# Shaping a nanobody against the ribosomal silencing factor RsfS

Target, RsfS from Bacillota: MENVKLDLVKKMIDEKKGENISVYDVSTTSPICSFIVIATIMNGRQGKAIADELQIIQEKLNERVKHLEGTEKDNWILIDLGDIIVHLFTQEERNRVNLDELIERVHKND

Starting nanobody: QVQLQESGGGLVQPGGSLRLSCAASGTSISYNFLGWYRQAPGKERELVASIFFSFLPDYAESVEGRFTISRDNVKNTLYLQMNSLKPEDTAMYYCRDILSNSWGQGTQVTVSS

The two are predicted to dock like this:
């Protein structure tokens, strides 16, 4: 499947030094979005910078950010781009929450 | 700042029902990874039920079929419907926003004959 917006999102996160970018196609298990993107950030300041750039991508696509949660002081930031939802975690919080494993389990179906 | 406030606990007879509520502010529960935990006297806090985003809920084996987690996105409130209550369900019940690592203050549920 080709997704230009997803490629732009992944590229932007990478350019802003986000690491360990995981992309989960949840279009068959979620009626709300097609992709969940999880990436590791060093801190909330970097996460906010990424969120700001993702908003620019949305504006260029004539779309809006539907929801943003988290600030530059937080260890977790969520950005709802519509069909793509982005989660940014510090490494420690990513390990603690382990959203990757939860989504993989749902994909496996029982 | 995420804030969570539980309510709806109380004293109930075995076989009875209770509905716990967790009012949230500072976060939108529709995006989050939310859970109900419980801590019985002398025991560690344990996950009872969780819900993430649009996915199906997960339940601890000990409560499956009896408890139902749900949410009302308009009221920004998480619920736990507890049916067929047993004495071993007696505990302090906590609401948690797992992603922000925020906890409520807890509500006591006591099931006794």
């Amino acid at each position: 499947m080709e997704n230009v917006k997803l490629d732009l999102v992944k590229k932007m996160i990478d350019e802003k030094k986000g690491e360990n970018i995981s992309v989960y196609d949840v279009s068959t298990t979620s009626p709300i979005c097609s992709f969940i993107v999880i990436a590791t950030i060093m801190n909330g300041r970097q996460g906010k910078a990424i969120a700001d750039e993702l908003q620019i991508i949305q504006e260029k696509l004539n779309e809006r950010v539907k929801h943003l949660e988290g600030t530059e002081k937080d260890n977790w930031i969520l950005i709802d781009l519509g069909d793509i939802i982005v989660h940014l975690f510090t490494q420690e919080e990513r390990n603690r929450v382990n959203l990757d494993e939860l989504i993989e389990r749902v994909h496996k179906n029982d | 700042q995420v804030q969570l406030q539980e309510s709806g606990g109380g004293l109930v007879q075995p076989g009875g029902s209770l509905r716990l509520s967790c009012a949230a502010s500072g976060t939108s529960i529709s995006y989050n990874f939310l859970g109900w935990y419980r801590q019985a006297p002398g025991k560690e806090r344990e996950l009872v039920a969780s819900i993430f985003f649009s996915f199906l809920p997960d339940y601890a084996e000990s409560v499956e079929g009896r408890f139902t987690i749900s949410r009302d996105n308009v009221k920004n409130t998480l619920y736990l419907q507890m049916n067929s209550l047993k004495p071993e369900d007696t505990a302090m019940y906590y609401c948690r926003d797992i992603l922000s690592n925020s906890w409520g203050q807890g509500t006591q549920v006591t099931v006794s004959s």

The site spans a sheet bearing target Glu69, Trp76 and Asp80, a loop around Ser30, and a helical stretch with hydrophobic Leu99, Leu102 and Ile103. All structures and binding effects here are inferred by computation, not observed.

Numbering runs sequentially along each chain, without an antibody scheme. Substitutions are always in the binder, and each mutant is built on the best design so far, called the reference.

## The aromatic residues of CDR1 and CDR2

Problem: How does S28D+Y31K+F52R+F55L compare with the reference in affinity?

Solution: It is predicted to fall short. In the reference, binder Tyr31 hydrogen-bonds to target Asp80, while binder Phe52 and Phe55 cover hydrophobic surface around target Leu102. The mutant cannot be placed reliably; trading three rings for two charges and a leucine may cost too much packing.

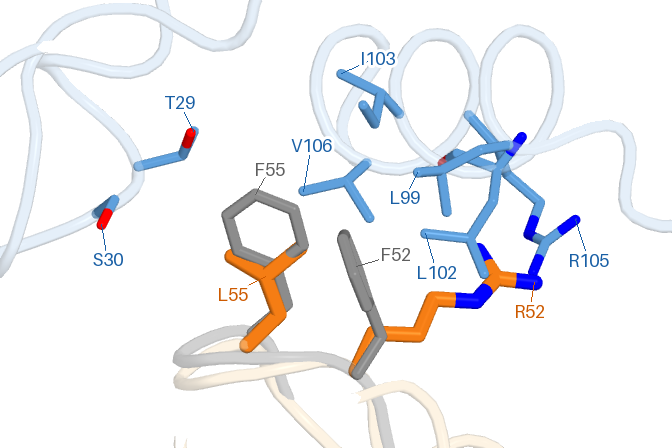
F55L and F52R, overlaid on the reference pose near target Leu102 and Val106, with old side chains gray, new ones orange and target residues blue. The close-ups each come from a single predicted structure, whose polar contacts are dashed; the text counts only contacts that most of the models share.

Problem: How would binding shift with F53P?

Solution: It would likely weaken. Binder Phe53 rests against target Ile32, Cys33 and Ile85, and no dependable pose emerges with proline. At this stage, the binder may have nothing to compensate for losing that ring.

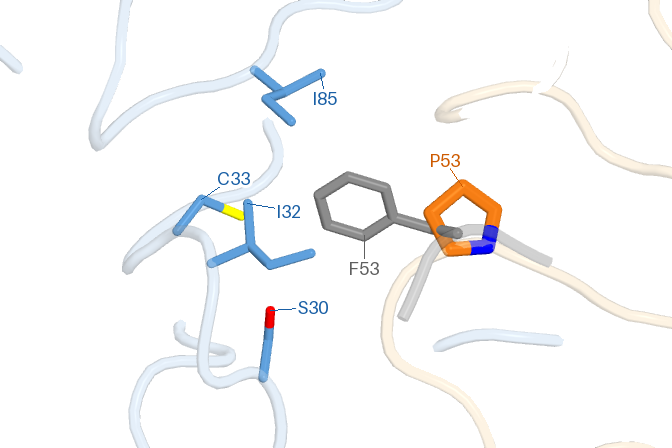
F53P, overlaid on the reference pose beside target Ile32, Cys33 and Ile85.

Problem: Does the nanobody bind better with F52K+N101A?

Solution: No, it is predicted to bind worse. Binder Phe52 lies on target Leu99, Leu102 and Ile103, and binder Asn101 on target Arg96. The new contacts are uncertain. Lysine seems ill suited to that oily patch, though either substitution could be responsible.

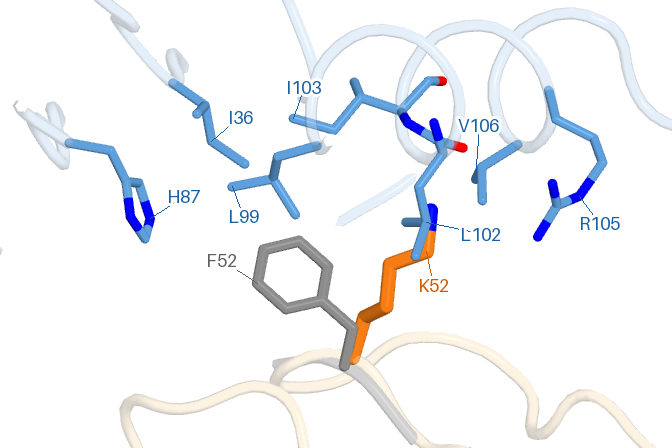
F52K, overlaid on the reference pose near target Leu99, Leu102 and Ile103.

Problem: How does Y31I+F33H+F55Y+L99V measure up to the reference?

Solution: Its computed affinity is lower. All four original side chains lie against the target, and isoleucine cannot keep the tyrosine's hydrogen bond to target Asp80. With the mutant's placement unresolved, no single cause stands out.

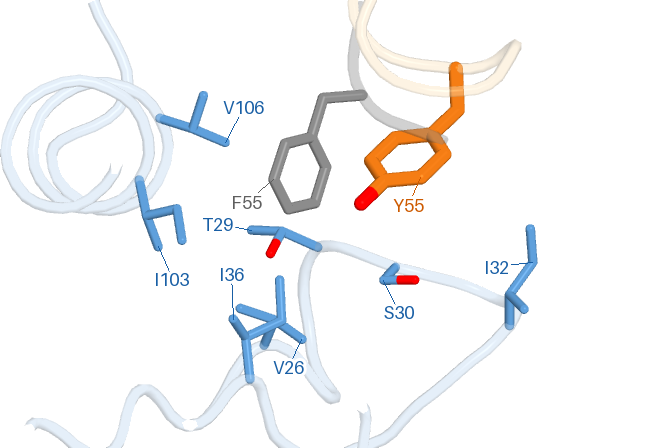
F55Y, overlaid on the reference pose near target Val26, Ile36 and Val106.

Problem: What would F52M+F55Y do to binding?

Solution: It is expected to weaken it. Both phenylalanines meet hydrophobic surface, with binder Phe55 reaching target Val26, Ile36, Leu102 and Val106. Burying a tyrosine hydroxyl there may be costly, but the modelled complex is too uncertain to tell.

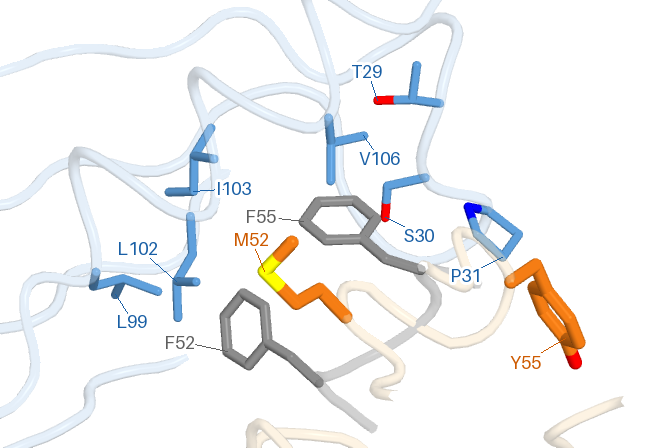
F55Y and F52M with target Ser30, Leu102 and Val106.

Problem: Does T27I+F53Y+S54K+N101T improve binding?

Solution: No, predicted binding is worse. Binder Thr27 and Ser54 hydrogen-bond to target Glu69 and Ser30, respectively. Isoleucine cannot make the first bond and lysine may be too long for the second, although the mutant yields no trustworthy geometry.

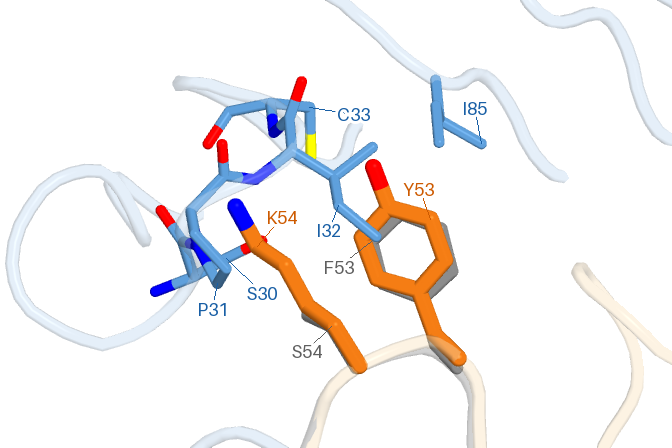
F53Y and S54K, overlaid on the reference pose beside target Ser30 and Ile32.

## Around target Glu69 and Trp76

Problem: Where does S28N+N32E stand against the reference?

Solution: It is predicted to trail it. Binder Ser28 and Asn32 only graze the area around target Glu69. The new arrangement is unclear, but an added glutamate could repel that acid.

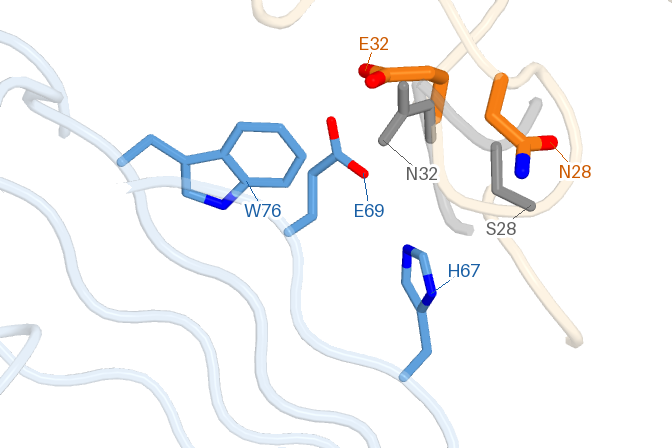
N32E and S28N with target His67, Glu69 and Trp76.

Problem: How would binding respond to S100Y+N101E?

Solution: It would likely weaken, by the prediction. Binder Ser100 brushes target Trp76, and binder Asn101 leans on target Arg96. A ring and an acid look like natural partners for these, yet no convincing pose results, and the contacts do not explain why.

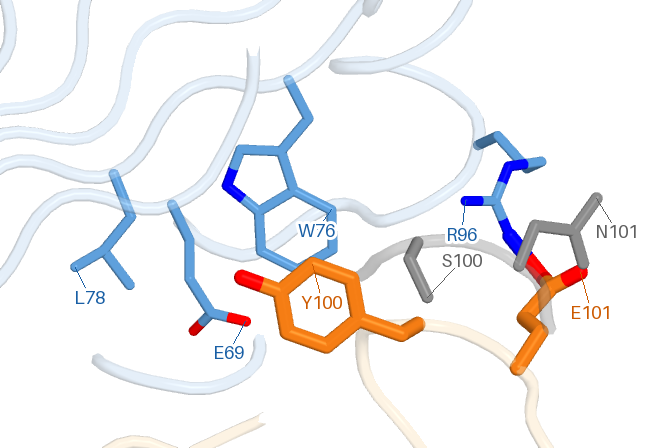
S100Y and N101E with target Trp76 and Arg96.

## The target's Ser30 loop and neighbouring sheet

Problem: Is binding better with S54D+L56G?

Solution: Yes, it is predicted to be better, and this mutant becomes the reference. Binder Asp54 keeps serine's hydrogen bond to target Ser30 and its contacts with target Pro31 and Ile32, while adding packing against Ser30. Binder position 56 has no lasting contact before or after. A closer fit, glycine's backbone freedom, or both may help.

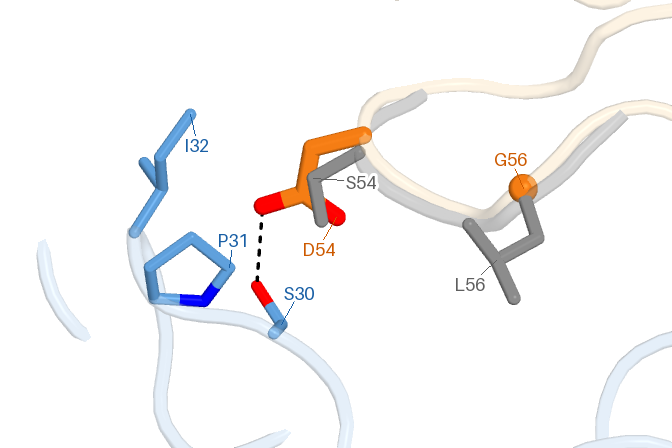
S54D and L56G with target Ser30, Pro31 and Ile32.

Problem: How does N32H compare with the reference?

Solution: It is predicted to outperform it and is carried forward. Binder Asn32 only skims target Glu69 and Trp76, whereas histidine hydrogen-bonds to the first and lies against the second. A ring that can donate a hydrogen bond plausibly suits an acid next to an aromatic residue.

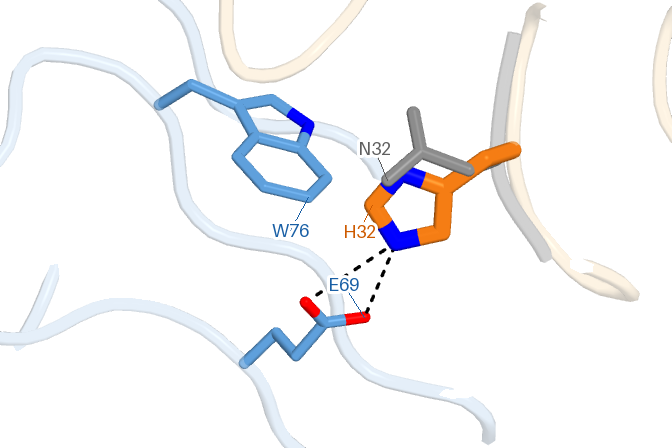
N32H with target Glu69 and Trp76.

Problem: How would binding change with Y31R+F33A?

Solution: It is expected to weaken sharply. Binder Tyr31 bonds to target Asp80 and contacts target His67, Leu78 and Ile85, while binder Phe33 meets target Leu102. The mutant has no reliable placement. Arginine could pair with the acid, but that probably cannot repay the loss of two rings.

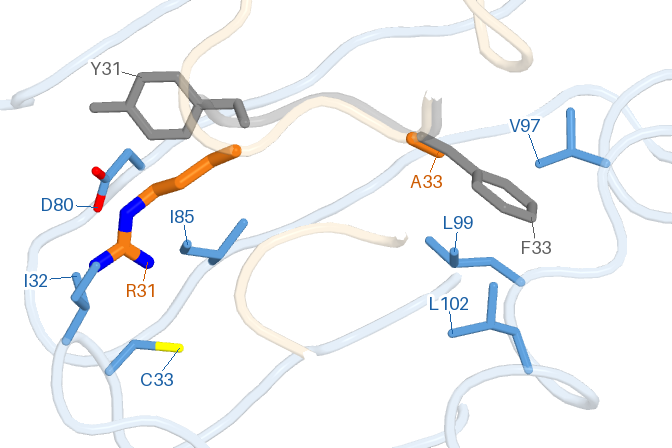
Y31R and F33A, overlaid on the reference pose near target Asp80 and Leu102.

Problem: Does T27H+Y31N make a stronger binder?

Solution: No, a far weaker one is predicted. Binder Thr27 and Tyr31 hydrogen-bond to target Glu69 and Asp80. Their replacements cannot be located with confidence, but asparagine lacks tyrosine's reach and broad face, which may contribute.

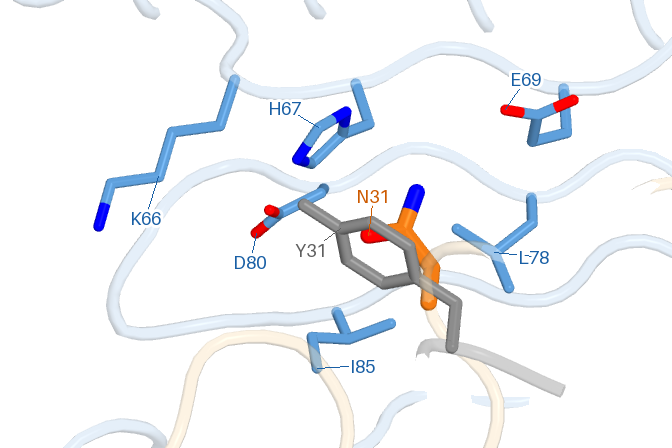
Y31N with target His67, Leu78 and Asp80.

## Between the target's sheet and helices

Problem: How does F53P+L99R fare against the reference?

Solution: It comes out ahead in predicted affinity and becomes the reference. Binder Leu99 contacts target Trp76, Phe89 and Val97; arginine instead lies along target Glu69 and Trp76 and hydrogen-bonds to the latter's backbone. Binder Pro53 makes only glancing contact.

The whole pose shifts. Binder Phe33 gains target Trp76 and His87, and binder Asp54 gains a backbone hydrogen bond with target Ser30. Binder Thr27, Tyr31 and His32 lose target Glu69, Ile85 and Trp76, respectively. Since F53P alone hurts the starting design, arginine or the intervening substitutions may be what accommodates proline.

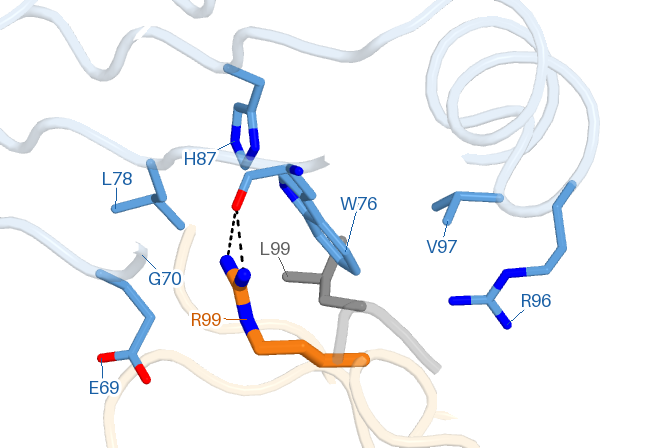
L99R with target Glu69, Trp76 and Arg96.

Problem: What would Y31S+F52R+P53F+R99Y do to binding?

Solution: It is predicted to weaken it greatly. The side chains of binder Tyr31 and Arg99, which hydrogen-bond to target Asp80 and Trp76, both go, and a charge replaces a ring beside target Leu102. Restoring binder Phe53 does not secure a credible pose.

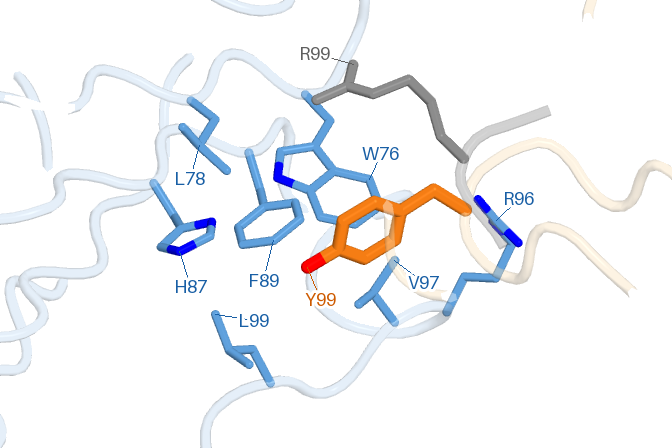
R99Y, overlaid on the reference pose near target Trp76, Phe89 and Val97.

Problem: Does the nanobody bind better with P53L+G56R?

Solution: No, its computed binding is far worse. Both positions go from faint to definite contact: binder Leu53 meets target Ile32, and binder Arg56 bonds to the backbone of target Asn109 and forms a salt bridge with target Asp110. However, binder Phe33 loses target Trp76, His87 and Val97. Contacts at the target's chain end may be a poor trade for central packing.

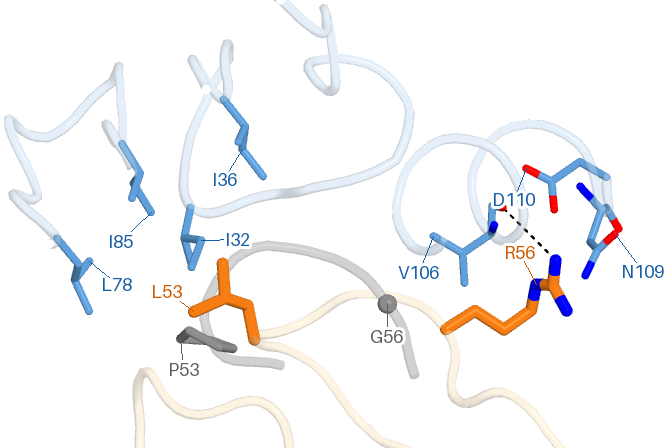
G56R and P53L with target Ile32, Asn109 and Asp110.

Problem: How does F55M compare in affinity?

Solution: It is predicted to match the reference closely and is not kept. Methionine retains target Ile36, Leu99, Leu102 and Ile103 but loses Val106, while binder Phe33 loses target Val97. Hydrophobic bulk apparently matters more here than aromaticity.

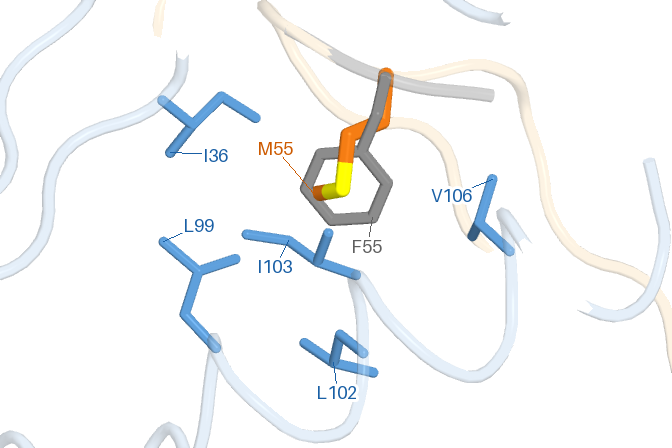
F55M with target Ile36, Leu99, Leu102 and Ile103.

Problem: How would binding shift with F52N+D54R+F55W+R99S?

Solution: It is expected to fall steeply. In the reference, binder Asp54 sits against target Ile36 and Ile85 and hydrogen-bonds to target His87. Arginine there and tryptophan next door may crowd the site, while serine lacks the reach of binder Arg99. Without a settled pose, these remain guesses.

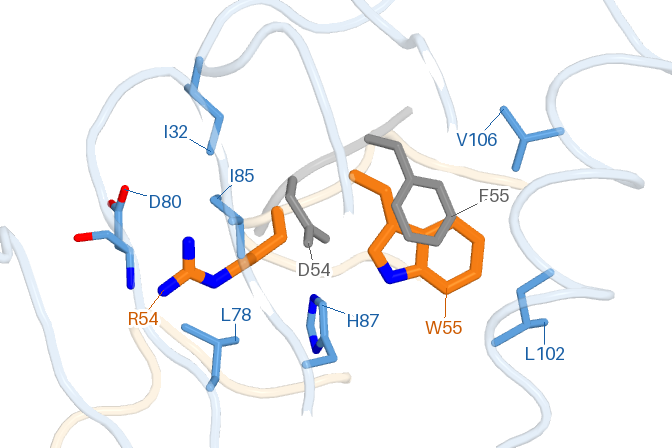
F55W and D54R, overlaid on the reference pose near target Ile85, His87 and Leu102.

Problem: Is binding better with S28P+F33L+F52G+F55M?

Solution: Yes, it is predicted to be better, and all four are kept. Binder Leu33 holds target Trp76 and Leu102 but gives up His87, Val97 and Leu99. Binder Met55 covers target Leu99, Leu102 and Ile103. Binder position 52 leaves target Leu102, which binder Asp58 now reaches, and binder Pro28, like the serine before it, has no regular partner. Smaller side chains may ease the fit, but the contacts do not clearly explain the gain.

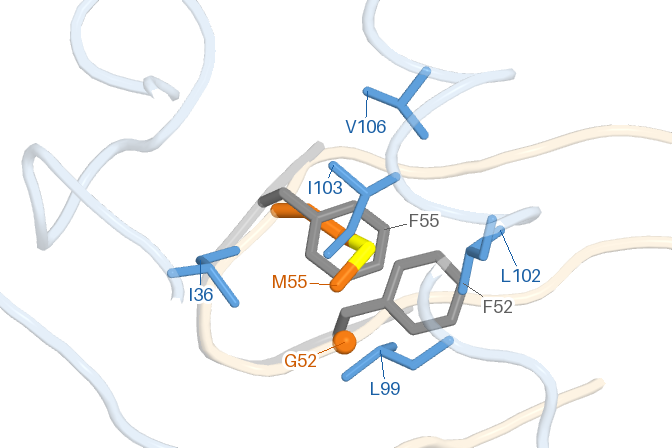
F55M and F52G with target Leu99, Leu102 and Ile103.

## The whole interface

This last mutant is the best overall, with far better predicted binding than the start. It carries S28P+N32H+F33L+F52G+F53P+S54D+F55M+L56G+L99R.

Final nanobody: QVQLQESGGGLVQPGGSLRLSCAASGTPISYHLLGWYRQAPGKERELVASIGPDMGPDYAESVEGRFTISRDNVKNTLYLQMNSLKPEDTAMYYCRDIRSNSWGQGTQVTVSS

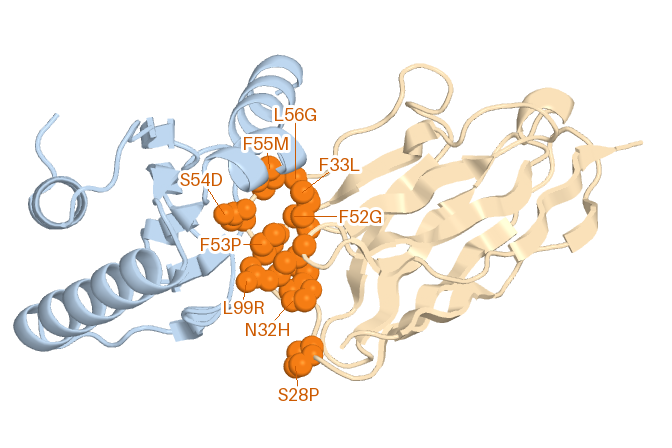
The final complex, with the target pale blue, the binder pale orange and side chains that differ from the start as orange spheres.

On the target's sheet, the predictions favor side chains that both pack and hydrogen-bond: binder Tyr31 at target Asp80, binder His32 at target Glu69, binder Asp54 at target His87, and binder Arg99 along target Glu69 and Trp76. Only the benefit of His32 is shown in isolation. Around target Leu102, they favor moderate hydrophobic side chains at binder positions 33 and 55, flanked by a salt bridge from binder Asp58 to target Arg105. In the final pose, binder positions 52 and 53 need no ring.

The predictions disfavor mutants that replace binder Tyr31, put an acid at 32, place a positive charge at 52, 54 or 56, or enlarge 55 to tyrosine or tryptophan. Each of these warnings comes from combined substitutions, so none is established on its own.